Side-chain swaps in a minibinder for a DUF3823 protein

The target is a DUF3823 domain-containing protein from Mucilaginibacter.

Target sequence: MKTNITMKLVISVVAITILSSCEKASVYNGNVNIMVQYNQQPVPDIPVYYYAGIPEKDNSGNIRYQGMQLSAIDGSATFSQLSPGQYHFTASVFLKPAHKTVAADTDVTVRKRYRDESNYQILLSLR

Starting binder sequence: MIYKVPKKLMLKVVKKFEAEGKTVNVFYVLEDGKATFIVWVDEGYDPEADDYGIAYTPAEELKNL

Structure prediction before any mutation:
């Protein structure tokens, strides 16, 4: 009875270790750094939105974004730990004296990786 | 509700209403180097809307966030 319990515990520990080793072959996430500029100048404090895959819409027909980051003083916005997939990033700003909206968008494929996280540097030039 | 707020208050407003499960959209306005944010909370967000036609919700109660 006790010998069987000890054997089962040892087998369970080995099985957990084996499962942990199999999960090391799991897919790694990716990081996307968006650099926002206008007329070759960084744009700080701009909301950078993203959605993954097919966009969902709210009741007013607007895209329901999945996340947002404000750009830093250097114009960068970093999105960490994104699962592999297709992403759409967008940013816009209304320039009130000019009565003009400038915007840009881009698609990024976060690729499946098995050894390490992927990193992407994306320039978003507003126009 | 539609708020017109500076950056620091915008971040608090977004956090508060998203925690309540509401849809929040931020429209970024730049005027003479001054950043202003129009925060649409569970409203029919229209990025093409003329700022002058918007009836903003007073932000007095939000100062305590």
């Amino acid at each position: 009875m006790k010998t069987n319990i000890t054997m089962k515990l040892v087998i369970s520990v080995v099985a957990i270790t084996i499962l942990s080793s199999c999960e090391k072959a799991s897919v790694y996430n990716g990081n996307v750094n968006i650099m926002v500029q206008y007329n070759q100048q960084p744009v700080p404090d701009i909301p950078v939105y993203y959605y993954a895959g097919i966009p969902e819409k709210d009741n007013s027909g607007n895209i329901r974004y999945q996340g947002m980051q404000l750009s830093a003083i250097d114009g960068s916005a970093t999105f960490s730990q994104l699962s592999p997939g297709q992403y759409h990033f967008t940013a816009s700003v209304f320039l009130k004296p000019a009565h003009k909206t400038v915007a840009a968008d881009t698609d990024v494929t976060v690729r499946k990786r098995y050894r390490d996280e992927s990193n992407y540097q994306i320039l978003l030039s507003l126009r | 509700m539609i708020y017109k707020v500076p950056k620091k208050l915008m971040l608090k407003v977004v956090k508060k209403f998203e925690a309540e499960g509401k849809t929040v959209n931020v429209f970024y306005v730049l005027e003479d180097g001054k950043a202003t944010f129009i925060v649409w909370v569970d409203e029919g967000y229209d990025p093409e809307a003329d700022d002058y036609g918007i009836a903003y919700t007073p932000a007095e109660e939000l100062k305590n966030l």

All structures and effects on binding described here are computed predictions, not measurements.

1. Met10, in the binder's first helix, rests against target Leu70. Is the M10I mutant a tighter or a looser binder than the starting design? Looser, by prediction. The model cannot place it reliably on the target, so its contacts are unknown. Isoleucine is shorter and branches near the backbone, and may not reach Leu70 as flexible methionine does.

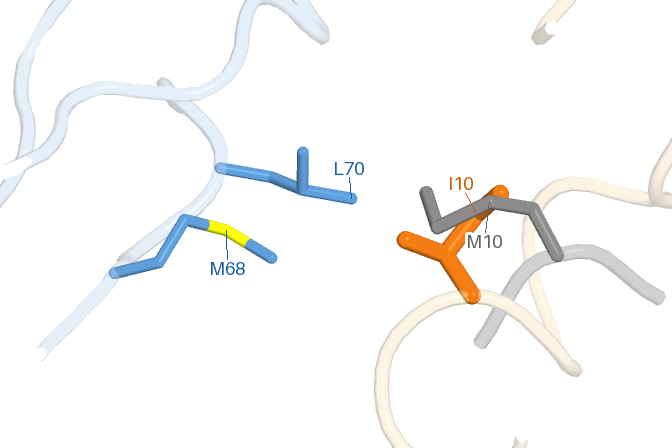
M10I near target Met68 and Leu70, with the old side chain gray, the new one orange and target residues blue. In every panel, a dashed line is a polar contact in that particular model; the text follows the consensus of the predictions, so the two can differ.

2. Val26, on the binder's second strand, touches target Pro47 and hydrogen-bonds through its backbone to target Tyr49. Does the binder attach better after V26Y? No, it is predicted to attach less well. No dependable bound structure emerges, but a large aromatic ring may crowd the space beside Pro47.

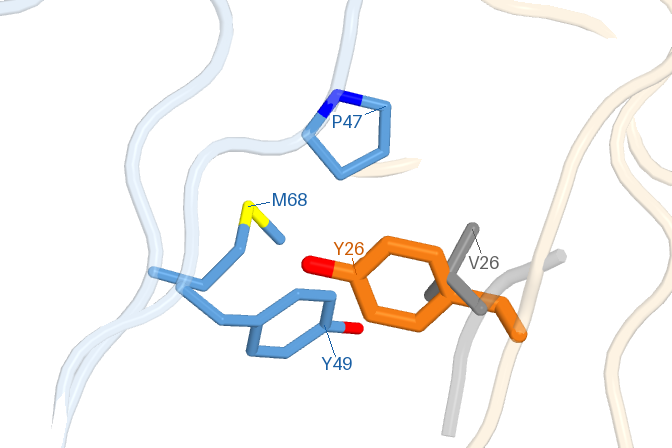
V26Y laid onto the earlier design's pose, with target Pro47, Tyr49 and Met68.

3. Binder Thr23, in a loop, hydrogen-bonds to target Arg64. Is T23E a poorer binder than the current lead? Yes, it is modelled as poorer, and its position on the target is uncertain. Glutamate could in principle pair with arginine, but its longer side chain may not suit the spacing here.

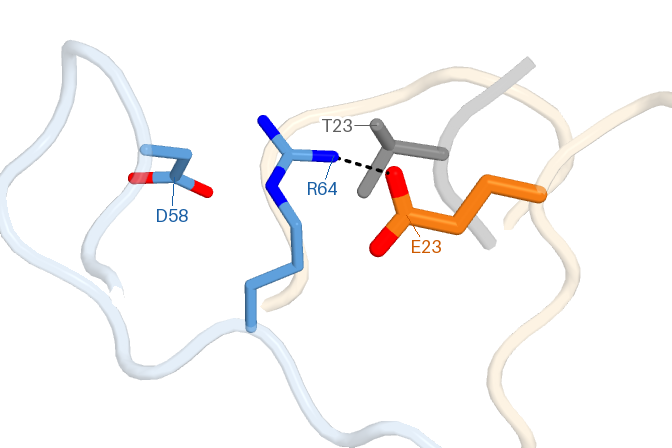
T23E with target Asp58 and Arg64.

4. Tyr28, on the binder's second strand, lies against target Asp45, Ile46, Pro47 and Val93 and hydrogen-bonds to the backbone of target Pro44. Would Y28F help or hurt? Neither, really: predicted binding is about the same, and the swap is not kept. Phenylalanine preserves the packing and the backbone pairing with target Phe94. Only the bond to Pro44 goes, suggesting that the hydroxyl contributes little.

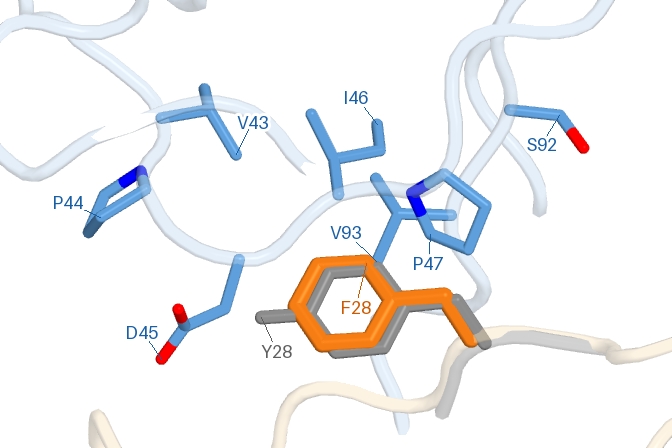
Y28F among target Pro44, Asp45, Ile46, Pro47 and Val93.

5. V26L lengthens the binder side chain that meets target Pro47 while keeping it hydrophobic. Would that hurt how the binder sticks? Yes, it is predicted to hurt. The new contacts cannot be assigned with confidence. Since tyrosine also fares worse, valine's compact, strand-favoring shape may matter more than hydrophobicity alone.

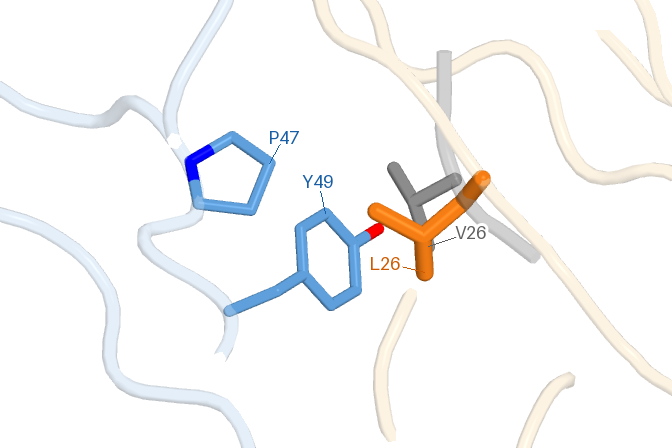
V26L beside target Pro47 and Tyr49.

6. Binder Tyr45, in a loop, leans on target Asn62 and also hydrogen-bonds to it through the binder's backbone. What does Y45T do to the interaction? It loosens it in the prediction, leaving no trustworthy arrangement. Threonine has the same backbone groups, so the cost plausibly lies in losing the ring's packing or its support of the loop.

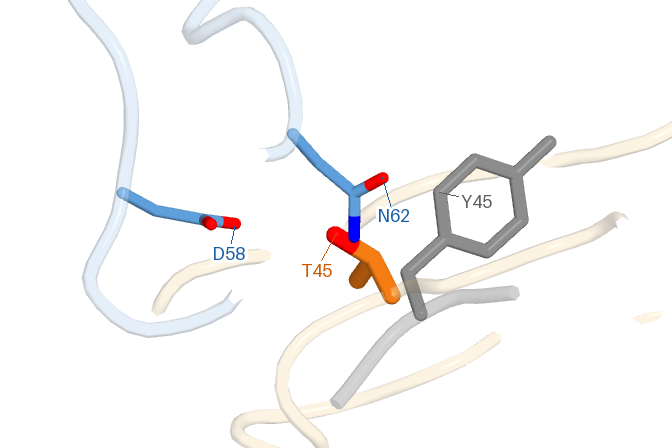
Y45T overlaid on the earlier design's pose, with target Asp58 and Asn62.

7. V26E puts a charge where the binder's valine touches target Pro47. Is this mutant tighter or looser than the current lead? Its computed binding is looser, with the placement unresolved. Aromatic, aliphatic and acidic replacements all fare worse, consistent with a site that prefers a small, branched, nonpolar side chain.

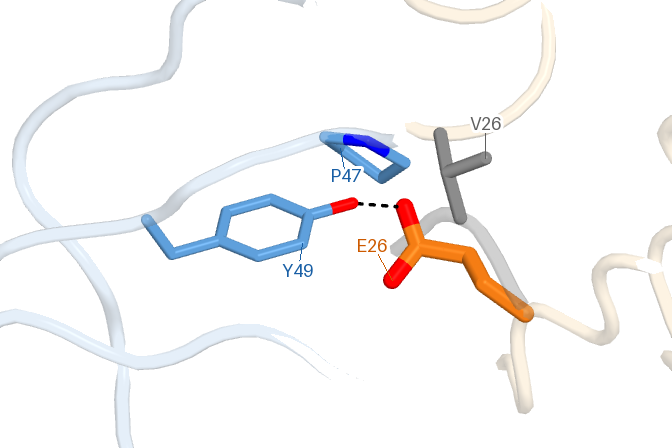
V26E beside target Pro47 and Tyr49.

8. Leu11, in the binder's first helix, contacts target Leu70. Does L11S make the binder attach better? No, weaker attachment is predicted. The modelled complex is too uncertain to inspect, but small, polar serine probably gives up hydrophobic contact and may also destabilize the helix.

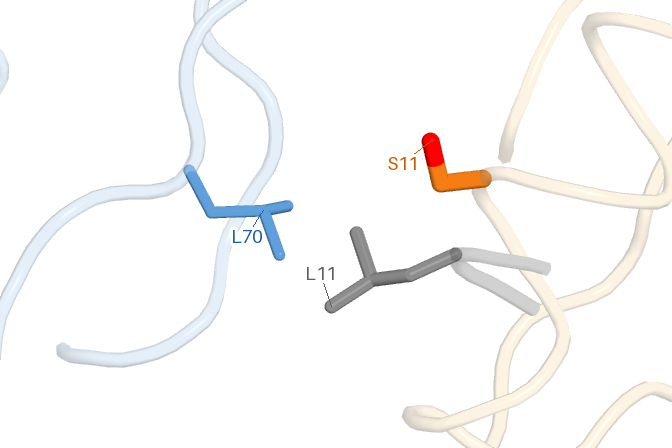
L11S with target Leu70.

9. Lys4, on the binder's first strand, sits close to the like charge of target Lys96. Is K4E a poorer binder than the current lead? Yes, it is predicted to be poorer, and no reliable pose results. Reversing the charge should relieve repulsion, so the known contacts do not explain this outcome.

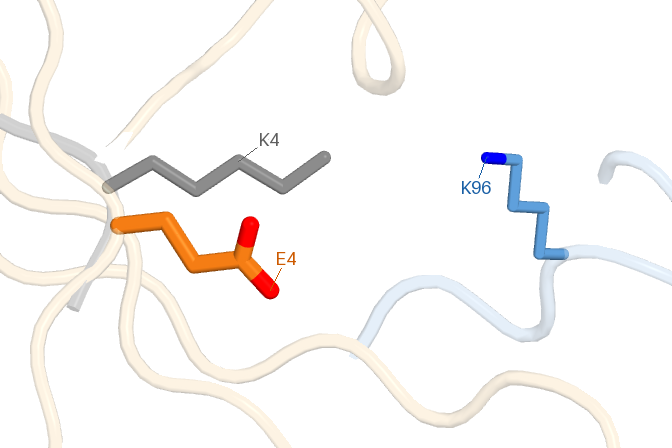
K4E with target Lys96.

10. Phe37, on the binder's third strand, lies against target Asp45 and Pro47. Would F37Y help or hurt? It helps predicted binding, and this mutant becomes the current lead. Tyr37 still meets Pro47 and now hydrogen-bonds to the backbone of Asp45. The added hydroxyl likely anchors a ring that already fits.

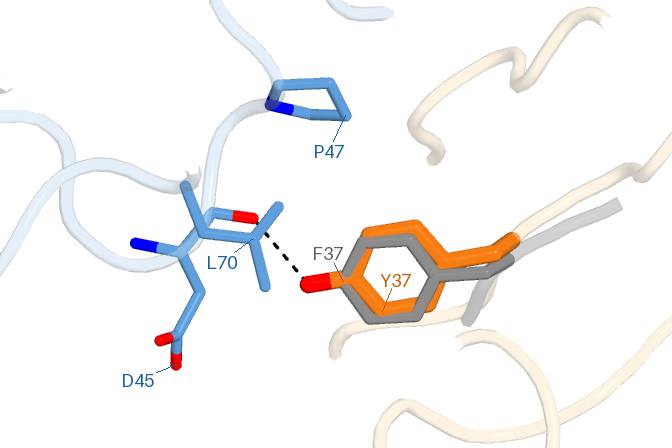
F37Y with target Asp45, Pro47 and Leu70.

11. Binder Asp32, in a loop, only grazes target Pro97. Would D32Y hurt how the binder sticks? No, no real effect is predicted, and the current lead stands. Tyr32 does settle against Pro97, as aromatic rings often do with proline, but that extra contact apparently adds little.

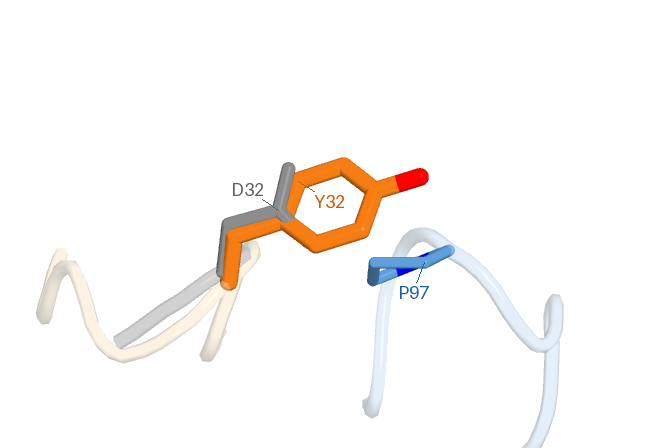
D32Y beside target Pro97.

12. Asp51, in the binder's second helix, forms a salt bridge with target Lys96. What does D51K do to the interaction? It tightens the modelled interaction and is carried forward with F37Y. The salt bridge is gone and Lys51 merely brushes target His99, so the local contacts do not account for the gain.

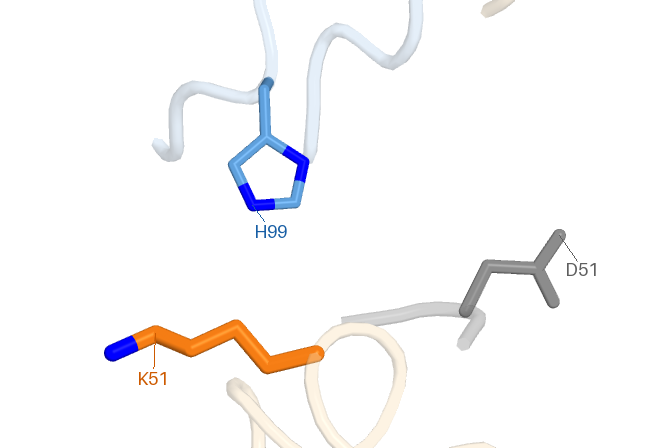
D51K near target His99, with the old binder laid onto the new pose.

13. In the current lead, binder Thr23 makes only glancing contact with target Asp58 and Arg64. Is the T23R mutant tighter or looser? Far looser, by prediction. The binder adopts a different pose, in which Arg23 has no steady partner on the target. Glutamate also hurts here, so long, charged side chains of either sign may suit this loop poorly.

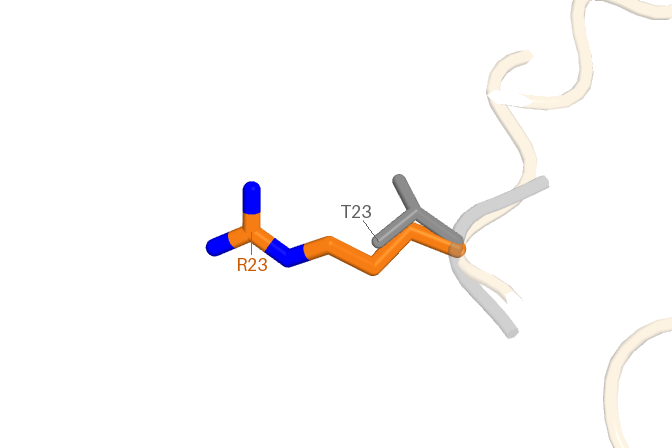
T23R with the old binder laid onto the new pose and no target residue near enough to draw.

14. Leu30, on the binder's second strand, nestles against target Val93 and Leu95 and pairs its backbone with target Phe94 and Lys96. Does the binder attach better after L30M? No, it is expected to attach less well, so leucine stays. Met30 keeps the backbone bonds and the Leu95 contact but loses Val93. Leucine's forked tip seems better shaped to cover this hydrophobic patch.

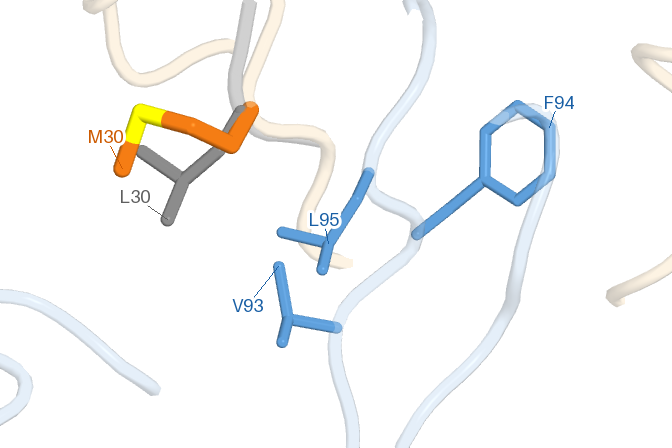
L30M against target Val93, Phe94 and Leu95.

15. Y28A removes the binder ring that hydrogen-bonds to target Pro44 and covers target Asp45, Ile46, Pro47 and Val93. Is this mutant a poorer binder than the current lead? No, it is predicted to be better, and it takes the lead. Ala28 touches Ile46 and keeps its backbone pairing with target Phe94. Binder Phe27 gains contact with target Ser92, Val93 and Thr101, while binder Lys7 and Tyr37 lose their packing against Asp45 and Pro47, respectively. Since removing only the hydroxyl changes little, shedding the ring's bulk may be what lets the strand seat better.

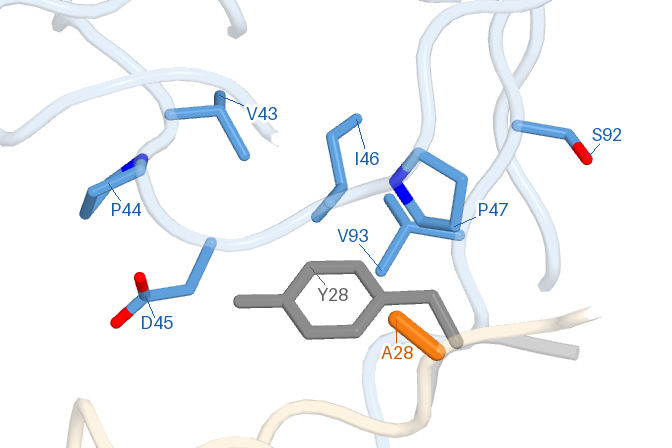
Y28A among target Pro44, Asp45, Ile46, Pro47, Ser92 and Val93.

16. Ala35, on the binder's third strand, scarcely reaches target Asp45. Would A35L help or hurt? Neither, according to the prediction, and alanine stays. Leu35 meets target Asp45 and Ile46, and binder Lys7 regains its packing against Asp45. However, binder Phe27 loses target Ser92 and Val93, and binder Leu30 loses Ile46, so gains and losses may cancel.

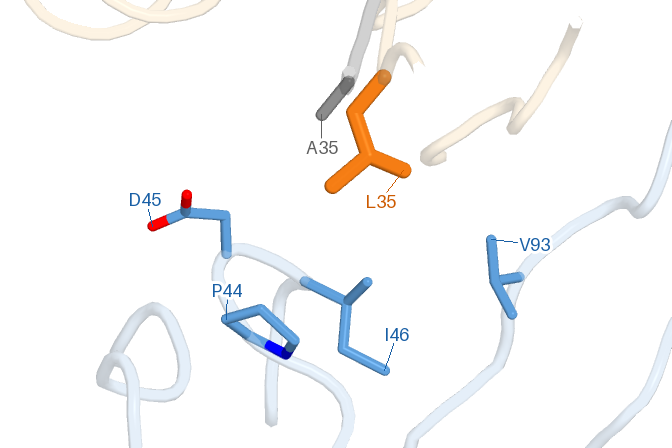
A35L with target Pro44, Asp45, Ile46 and Val93.

17. Asp50, in the binder's second helix, lightly touches target Phe94 and Lys96. Would D50V hurt how the binder sticks? No, it is predicted to help greatly, and the swap is kept. Val50 presses against Phe94, although binder Glu48 loses a hydrogen bond to target Thr101. A nonpolar side chain probably suits the aromatic ring much better than a carboxylate, which is costly to shield from water.

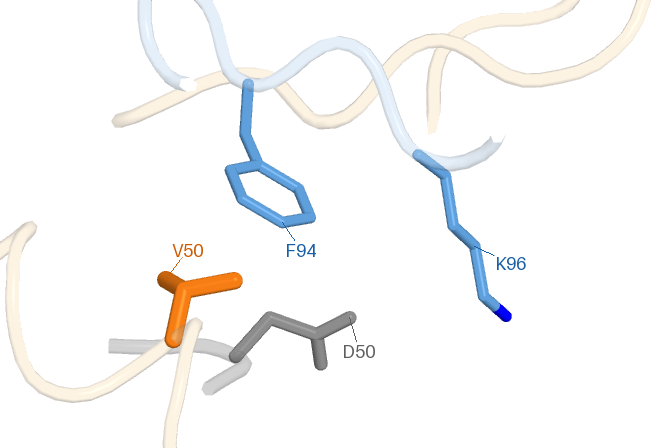
D50V beside target Phe94 and Lys96.

18. In the current lead, binder Lys51 also rests on target Phe94. What does K51A do to the interaction? Nothing notable: predicted binding holds, and lysine stays. Ala51 still contacts Phe94, so neither length nor positive charge appears necessary. The earlier benefit of D51K may therefore come from removing aspartate.

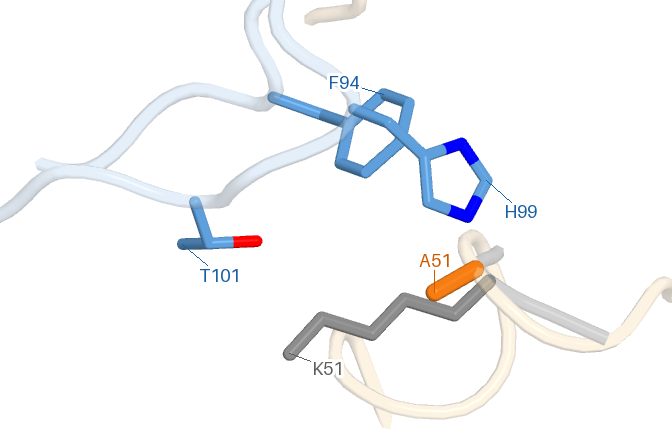
K51A with target Phe94, His99 and Thr101.

The best design overall is Y28A/F37Y/D50V/D51K, which is predicted to bind far better than the start and has a confidently modelled interface.

Final binder sequence: MIYKVPKKLMLKVVKKFEAEGKTVNVFAVLEDGKATYIVWVDEGYDPEAVKYGIAYTPAEELKNL

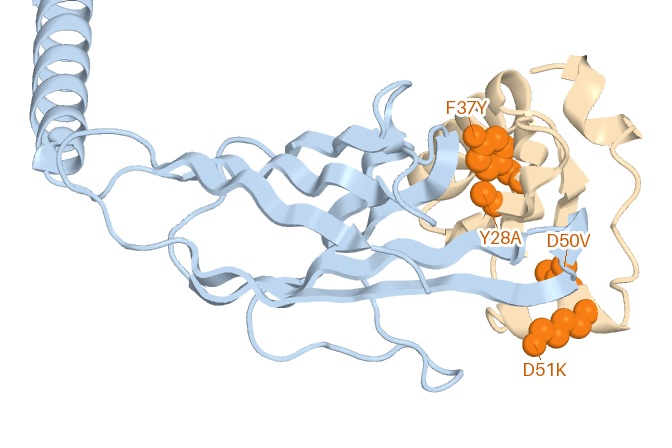
The whole final complex, with the target pale blue, the binder pale orange and side chains that differ from the start as orange spheres.

The predictions favor a binder whose second strand pairs with the target's backbone at Phe94 and Lys96. Along that strand, they favor compact Val26 against target Pro47, small Ala28 against target Ile46, and branched Leu30 across target Ile46, Val93 and Leu95. Target Phe94 appears to want nonpolar cover, supplied by binder Phe27, Val29 and Val50, with either lysine or alanine serving at position 51.

Around this core, the favored binder offers a Tyr37 hydroxyl to the backbone of target Asp45 and keeps Met10 and Leu11 in the helix facing target Leu70, Tyr45 beside target Asn62, and Thr23 in its loop. Modelled salt bridges join binder Lys7 to target Asp45 and binder Glu31 to target Lys96, though no swap tests them.

The predictions argue against longer side chains at binder position 26, a bulky ring at 28, long charged residues at 23, and aspartate at 50 or 51. Extra bulk at 32 or 35 brings no computed benefit, and nearness to target Lys96 is not reason enough to add an acid, as position 4 shows.